User: The target is a carrier domain-containing protein from Bacillaceae.

Target sequence: MDYRNIEDIVKGMWLEAFKKNEISTQEDFFDLGGHSLMAAQLVTKMRETFKVNISLLTFFDNSSIESLAERIYQLRAEIENVDSNEIKK

Starting nanobody, numbered sequentially like the target: DVQLVESGGGLVHPGGSLRLSCAASGRTSRIKAYGWFRQAPGKDREFVAAIIWSGGSTYYADSVQGRFTISRDNDKNSVYLQMNSLKPEDTAVYYCAAKKGSLYVRDEDRYYYWGRGTQVTVSS

Predicted complex (target, then binder):
């Protein structure tokens, strides 16, 4: 699964959770009105969807769509033994 | 919630140097990258340089590679652009920008916070 697919899926989850038509990939989850319960629910959904063991702490440290998607991509690359540094900067 | 303030712009002769500063304040703890962009009169804004806050990796537009250096000061929450060997083509308003991710640092649409800009004019 390439990075853009992961980013798009994460954005979709946030759009649904916040009931919005668009969210910037840079906007902070908590500035949008997110809270710890909502974050925990999203973490559970992401674990199931991406088959990675992301933590709530990881979510707090990476609380934008881009930063969270980047972390998910890195975790999947470790499982798949793929170089995560291939993402274009 | 994040404010960026540029300084250090001015008028300089070709071949000269300027150092731009960008002071970041507010809720900066989740900023993962800073960039400099510039816009010349009648042209689209373009990428100049970026720095990833963690680790300090740097990226440059081809047109400034070897002449400009982006750097940071963690203690002052500040980013700098050292501009050497300036050319008339470098004349532009220079903007500091920040983003909450470390990918696509060249893409202005990925930067959420922007300063007001500082004018750099290179003329004889």
């Amino acid at each position: 699964m390439d990075y853009r697919n992961i980013e798009d899926i994460v954005k979709g989850m946030w759009l649904e959770a916040f009931k919005k038509n668009e969210i910037s990939t840079q906007e902070d989850f908590f500035d949008l009105g997110g809270h710890s319960l909502m974050a925990a629910q999203l973490v559970t959904k992401m674990r199931e969807t991406f088959k990675v063991n992301i933590s709530l702490l990881t979510f707090f440290d990476n609380s934008s769509i881009e930063s969270l998607a980047e972390r998910i991509y890195q975790l999947r690359a470790e499982i798949e033994n793929v170089d995560s540094n291939e993402i274009k900067k | 919630d994040v404010q960026l303030v540029e300084s250090g712009g001015g008028l300089v002769h070709p071949g000269g140097s300027l150092r731009l500063s960008c002071a970041a304040s507010g809720r900066t703890s989740r900023i993962k990258a800073y960039g400099w962009f510039r816009q010349a009169p009648g042209k689209d804004r373009e990428f100049v340089a970026a720095i990833i806050w963690s680790g300090g990796s740097t990226y440059y537009a081809d047109s400034v590679q070897g002449r400009f250096t982006i750097s940071r000061d963690n203690d002052k929450n500040s980013v700098y652009l050292q501009m050497n060997s300036l050319k008339p083509e470098d004349t532009a308003v220079y903007y500091c920008a920040a983003k909450k991710g470390s990918l696509y640092v060249r893409d202005e649409d990925r930067y959420y916070y922007w300063g007001r800009g500082t004018q750099v004019t290179v003329s004889s």

Expert: All structures and binding outcomes here are computational predictions, and none has been measured.

User: What does the first step, R27G with S102L in the nanobody, do?

Expert: Arg27 in CDR1 forms a salt bridge with the target's Asp31, while Ser102 in CDR3 hydrogen-bonds to the target's Glu66 and Glu70. The pair is predicted to be damaging, and no reliable pose emerges. Both mutations remove polar partners for acidic residues, so either could be responsible.

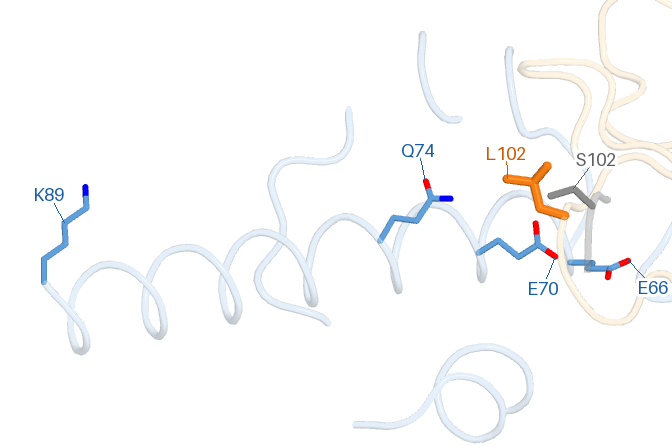
S102L near the target's Glu66 and Glu70, with the old side chain gray, the new one orange and target residues blue. These views use one predicted model apiece and draw its polar contacts as dashes; the text follows the consensus of the predictions, so the two can differ.

User: What about G101K?

Expert: Gly101 in CDR3 only grazes the target's Gln26, Glu66 and Ser67. Lysine ranks lower, with its binding mode uncertain. Despite the acidic neighbor, a long cationic side chain may not fit.

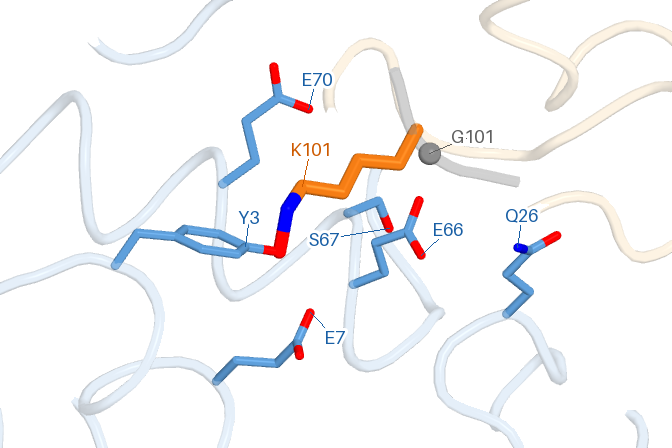
G101K beside the target's Gln26, Glu66 and Ser67.

User: And G101H?

Expert: Replacing the same lightly contacting glycine, histidine is predicted to bind worse, without a dependable pose. Its ring could crowd the loop against the target.

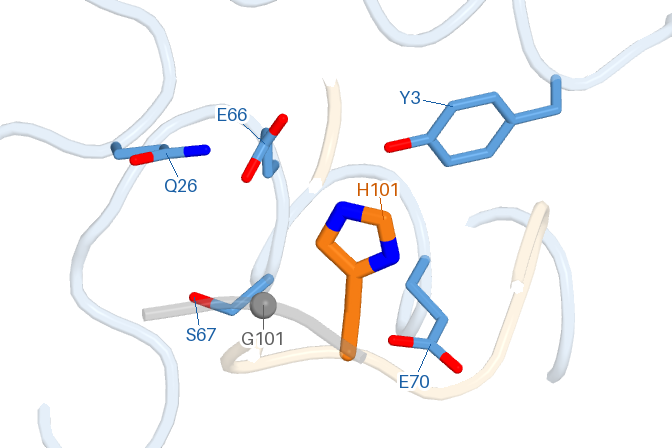
G101H with the target's Gln26, Glu66 and Ser67.

User: How does Y104L fare?

Expert: Tyr104 in CDR3 rests against the target's Tyr3 and Arg4. Leucine comes out behind in the prediction and cannot be placed with confidence. A flat aromatic ring probably suits those neighbors better than a branched chain.

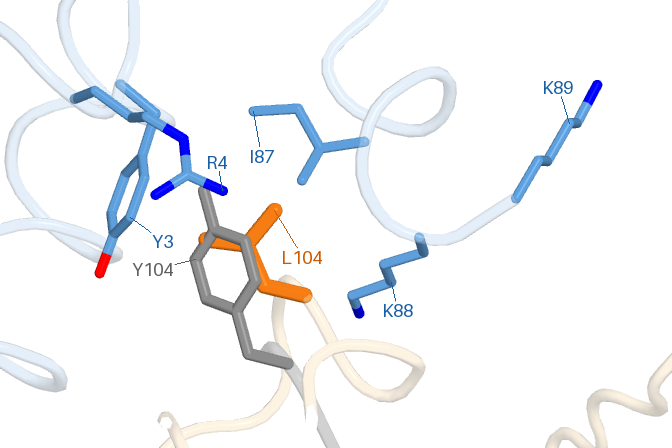
Y104L near the target's Tyr3 and Arg4.

User: What happens with G101A?

Expert: This adds just a methyl group where Gly101 skims the target. It is predicted to bind more weakly, with no clear pose. Space may be very tight, or the loop may need a backbone shape that glycine adopts most easily.

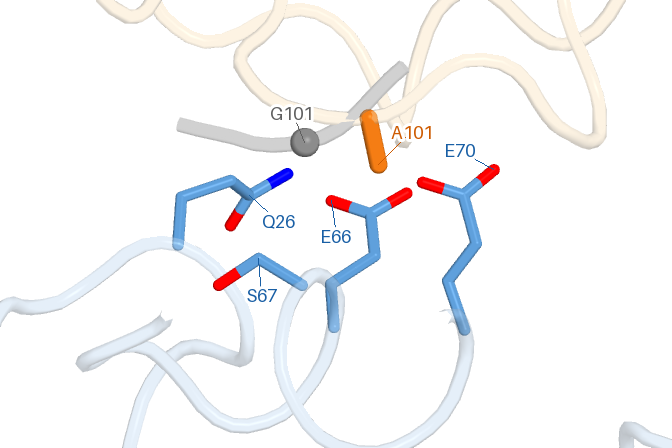
G101A beside the target's Gln26, Glu66 and Ser67.

User: And L103A with R106A?

Expert: In CDR3, Leu103 nestles against the target's Tyr3, Glu70 and Ile87, and its backbone bonds to Glu66. Arg106 only brushes the target's Lys89. The variant ranks lower and its placement is unresolved. Lost leucine packing is the likelier cause, though neither mutation is isolated.

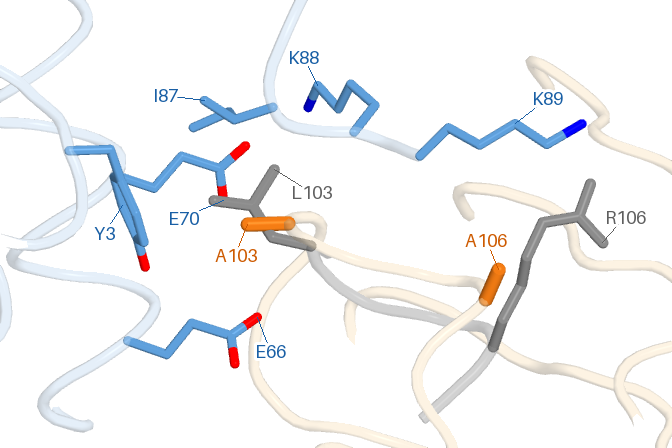
L103A and R106A with the target's Tyr3, Glu70, Ile87 and Lys89.

User: What does R30N do?

Expert: Arg30 in CDR1 forms a salt bridge with the target's Asp28 and hydrogen-bonds to Ser63 and the Phe60 backbone. Asparagine is predicted to bind far more tightly, and this design becomes the template. Asn30 keeps the hydrogen bonds and settles against the target's Asp61. A compact amide apparently fits well enough to outweigh losing both the salt bridge and a bond from the binder's Lys32 to the target's Asn62.

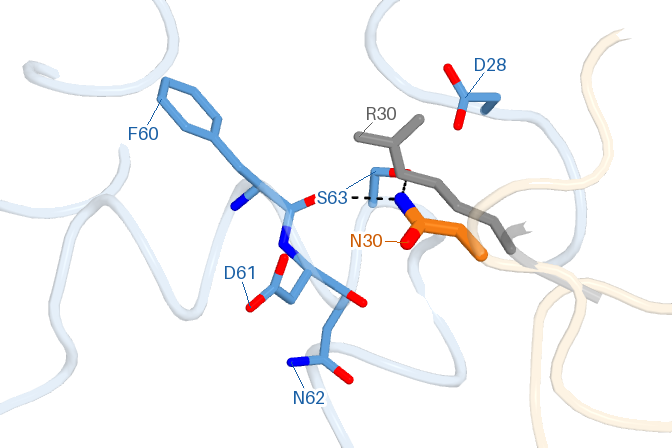
R30N among the target's Asp28, Phe60, Asp61 and Ser63.

User: How about K100T with V105Y, both in CDR3?

Expert: Lys100 lies against the target's Asp28, forming a salt bridge, and its backbone bonds to Ser64. Val105 hardly reaches the target's Lys89. Together the mutations rank far lower. Thr100 hydrogen-bonds to the target's Gln26 and Ser64, and Tyr105 leans on Lys89, but the salt bridge disappears. The binder's Asn30 trades the target's Phe60 and Asp61 for Asp28, and Ser102 loses its backbone bond to the target's Glu66. Lost charge and shifted contacts may both contribute.

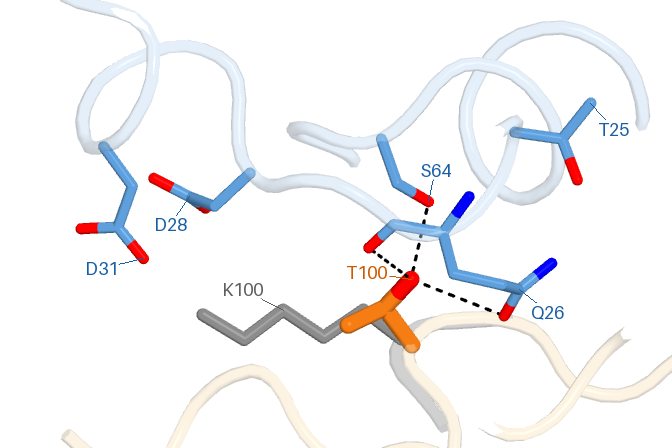
K100T near the target's Gln26, Asp28 and Ser64.

User: What about S102T with R110H?

Expert: Ser102 bonds to the target's Glu66 and Glu70. Arg110 in CDR3 forms salt bridges with the target's Glu7 and Glu66 and touches Gln26, although it sits near the like-charged Arg4. This pair is predicted to bind much worse, with no trustworthy pose. Shorter, mostly neutral histidine probably cannot replace those bridges, though threonine's branching could also interfere.

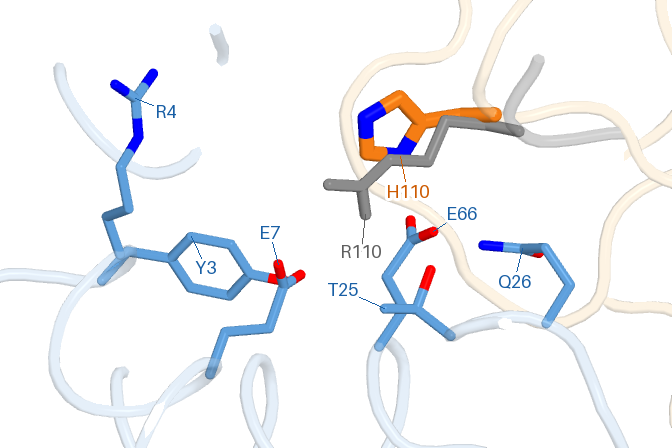
R110H among the target's Arg4, Glu7, Gln26 and Glu66.

User: And R27N with K100R?

Expert: Arg27 pairs with the target's Asp31, and Lys100 with its Asp28. The combination is predicted to be advantageous and becomes the template. Asn27 makes only faint contact, while Arg100 takes over Asp31, lies against Asp28 and Ser64, and bonds through its backbone to Gln26, Ser64 and Ser67. Arginine's broader head may suit this acidic patch, but the credit cannot be divided between the mutations.

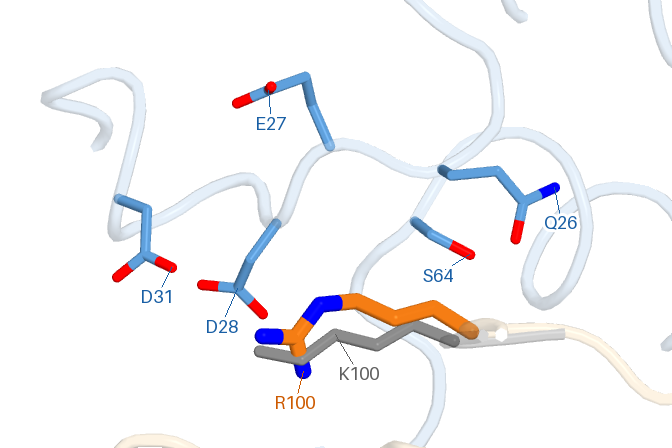
K100R with the target's Gln26, Asp28, Asp31 and Ser64.

User: What does Y104W do?

Expert: In the template, Tyr104 rests on the target's Tyr3. Tryptophan ranks lower. It still meets Tyr3, and the binder's Arg100 gains contact with the target's Gln26, so the contacts do not explain the decline.

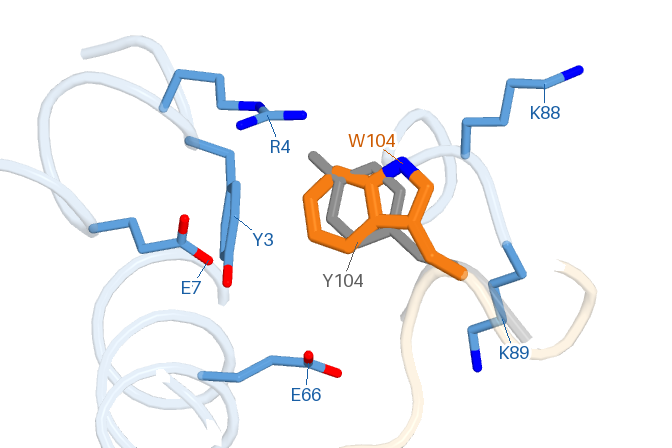
Y104W near the target's Tyr3 and Arg4.

User: How does K32L fare?

Expert: Lys32 in CDR1 hydrogen-bonds to the backbone of the target's Asp61. The mutation is predicted to be damaging. Leu32 merely grazes the target's Ser67, and the binder's Asn30 loses its contact with Asp61. This spot seems to want a hydrogen-bond donor.

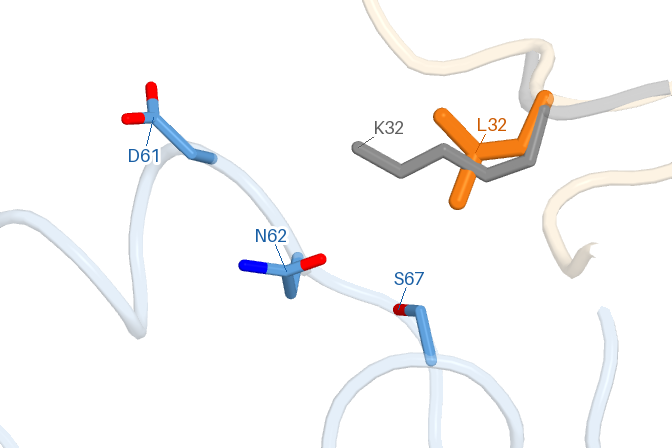
K32L near the target's Asp61, Asn62 and Ser67.

User: And R100Y?

Expert: Arg100 forms the salt bridge with the target's Asp31 and lies against Asp28 and Ser64. Tyrosine comes out far behind in the prediction, with its pose in doubt. A neutral ring presumably serves the aspartates poorly.

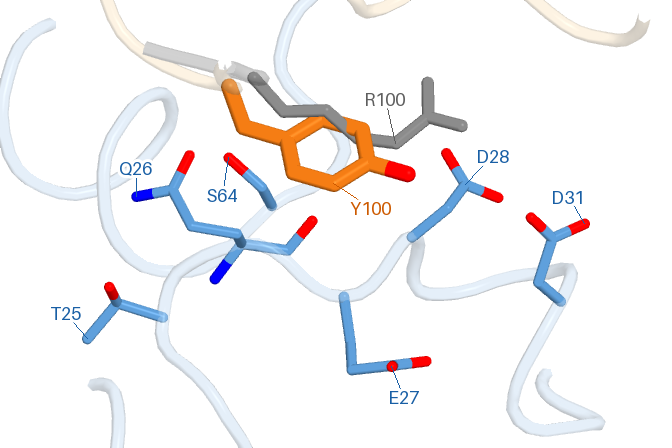
R100Y laid onto the template's pose, near the target's Asp28, Asp31 and Ser64.

User: What about K99F with G101S?

Expert: Lys99 in CDR3 forms a salt bridge with the target's Glu66, which Gly101 lightly touches. The variant is predicted to bind far more weakly and has no convincing pose. It removes a charge partner and again gives position 101 a side chain, so both mutations are suspects.

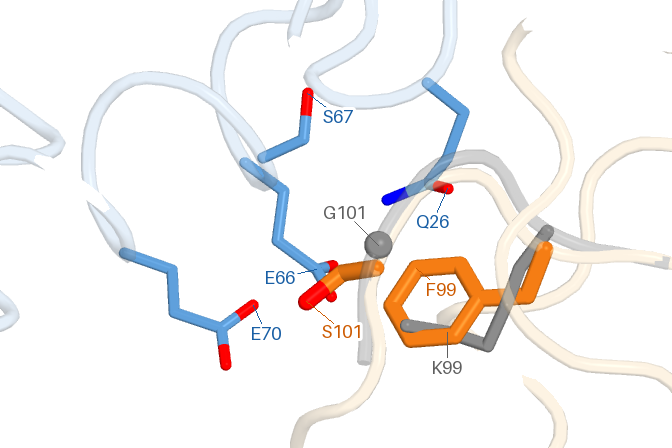
G101S and K99F laid onto the template's pose, beside the target's Gln26, Glu66 and Ser67.

User: How about R100K with L103F?

Expert: Arg100 pairs with the target's Asp31, while Leu103 sits against its Tyr3 and Glu70. This step ranks lower. Lys100 switches to Asp28 and loses arginine's packing, while Phe103 extends to the target's Ile87 and Lys88. The result is consistent with a preference for arginine, though phenylalanine may also cost something despite its wider contact.

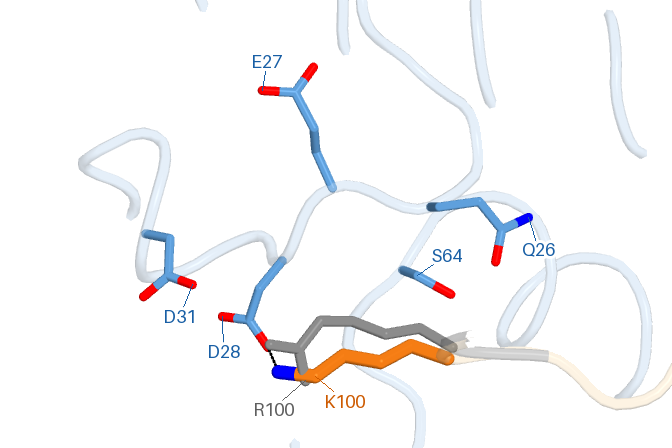
R100K near the target's Asp28, Asp31 and Ser64.

User: What happens with Y112G?

Expert: Tyr112 in CDR3 covers the target's Ser24, Gln26 and Glu27 and hydrogen-bonds to Glu27. Glycine is predicted to bind better, making this the template. Gly112 scarcely meets Gln26, but the binder's Tyr113 now bonds to that residue's backbone, and Tyr59 in CDR2 regains contact with the target's Lys89. Removing the ring may let the nanobody seat more comfortably.

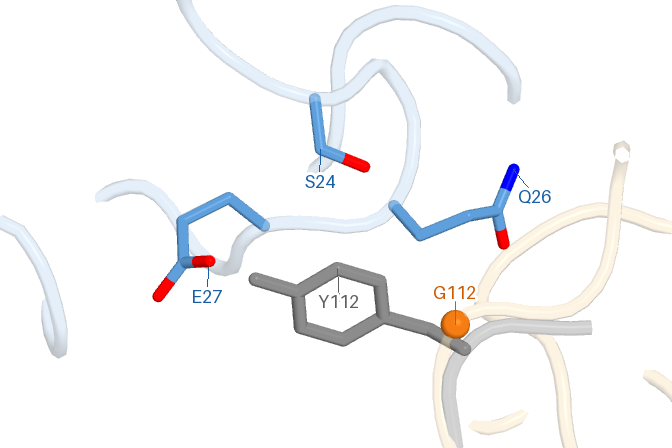
Y112G beside the target's Ser24, Gln26 and Glu27.

User: And G101T with L103Y?

Expert: Gly101 still skims the target's Gln26, Glu66 and Ser67, and Leu103 fits against its Tyr3, Glu70 and Ile87. The pair is predicted to be very damaging, leaving the binding mode unsettled. Threonine matches the pattern at position 101, although the bulkier tyrosine may share responsibility.

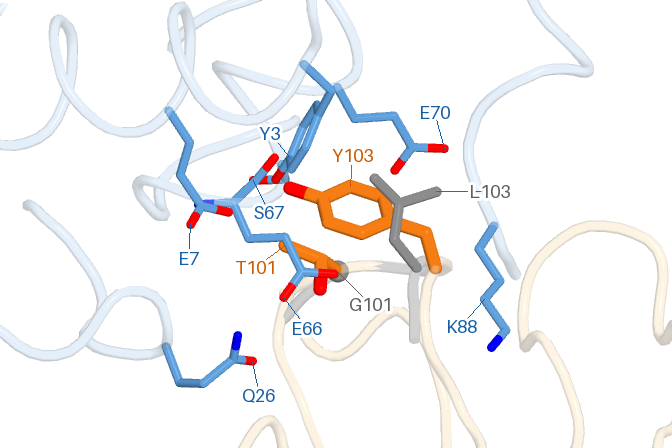
L103Y and G101T laid onto the template's pose, near the target's Tyr3, Gln26, Glu66 and Glu70.

User: What does R100Y do in this template?

Expert: Here Arg100 lies along the target's Gln26, Asp28 and Ser64, bonds to the Gln26 backbone and pairs with Asp31. Tyrosine ranks far lower. It keeps its own backbone bonds and touches Asp28, but the salt bridge goes. The binder's Asn27 and Tyr113 also lose their bonds to the target's Asp31 and Gln26, suggesting that arginine supports neighboring contacts.

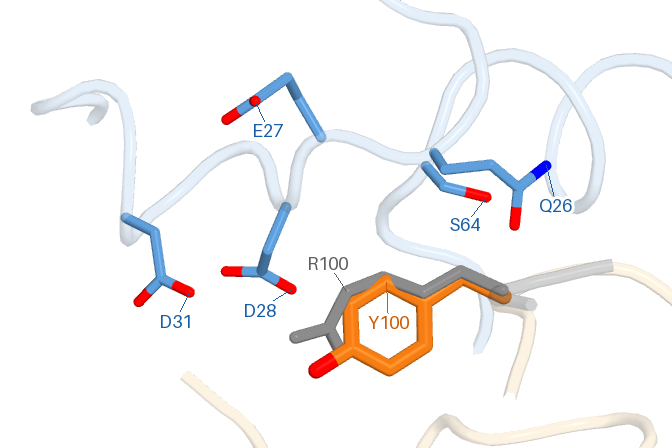
R100Y among the target's Gln26, Asp28, Asp31 and Ser64.

User: Which design is best overall?

Expert: The template carrying R27N, R30N, K100R and Y112G is predicted to bind far better than the start, with a confidently modelled interface.

Final sequence: DVQLVESGGGLVHPGGSLRLSCAASGNTSNIKAYGWFRQAPGKDREFVAAIIWSGGSTYYADSVQGRFTISRDNDKNSVYLQMNSLKPEDTAVYYCAAKRGSLYVRDEDRYGYWGRGTQVTVSS

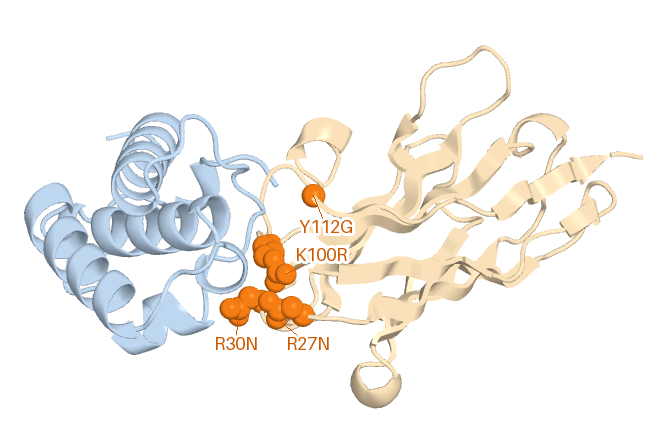
The final complex, with the target pale blue, the binder pale orange and side chains that differ from the start as orange spheres.

User: What does this target want from a binder?

Expert: The predictions favor well-placed positive charge against a largely acidic surface, mostly from CDR3. The binder's Arg100 serves the target's Asp28 and Asp31 patch, Lys99 pairs with Glu66, and Arg110 with Glu7 and Glu66. Ser102 supplies a small hydroxyl for the target's Glu70, while Leu103 and Tyr104 cover its Tyr3. Support for Lys99, Ser102, Leu103 and Arg110 comes from contacts and paired mutations, so it is less certain.

In CDR1, they favor a compact amide at position 30 and a donor such as Lys32, facing the target's stretch from Phe60 to Ser63. Glycine is preferred at 101, and beats tyrosine at 112.

They disfavor every side chain tried at 101, tyrosine at 100, leucine at 32, and leucine or tryptophan at 104. Extra charge or contact is not automatically helpful, since the largest predicted gain gives up a salt bridge.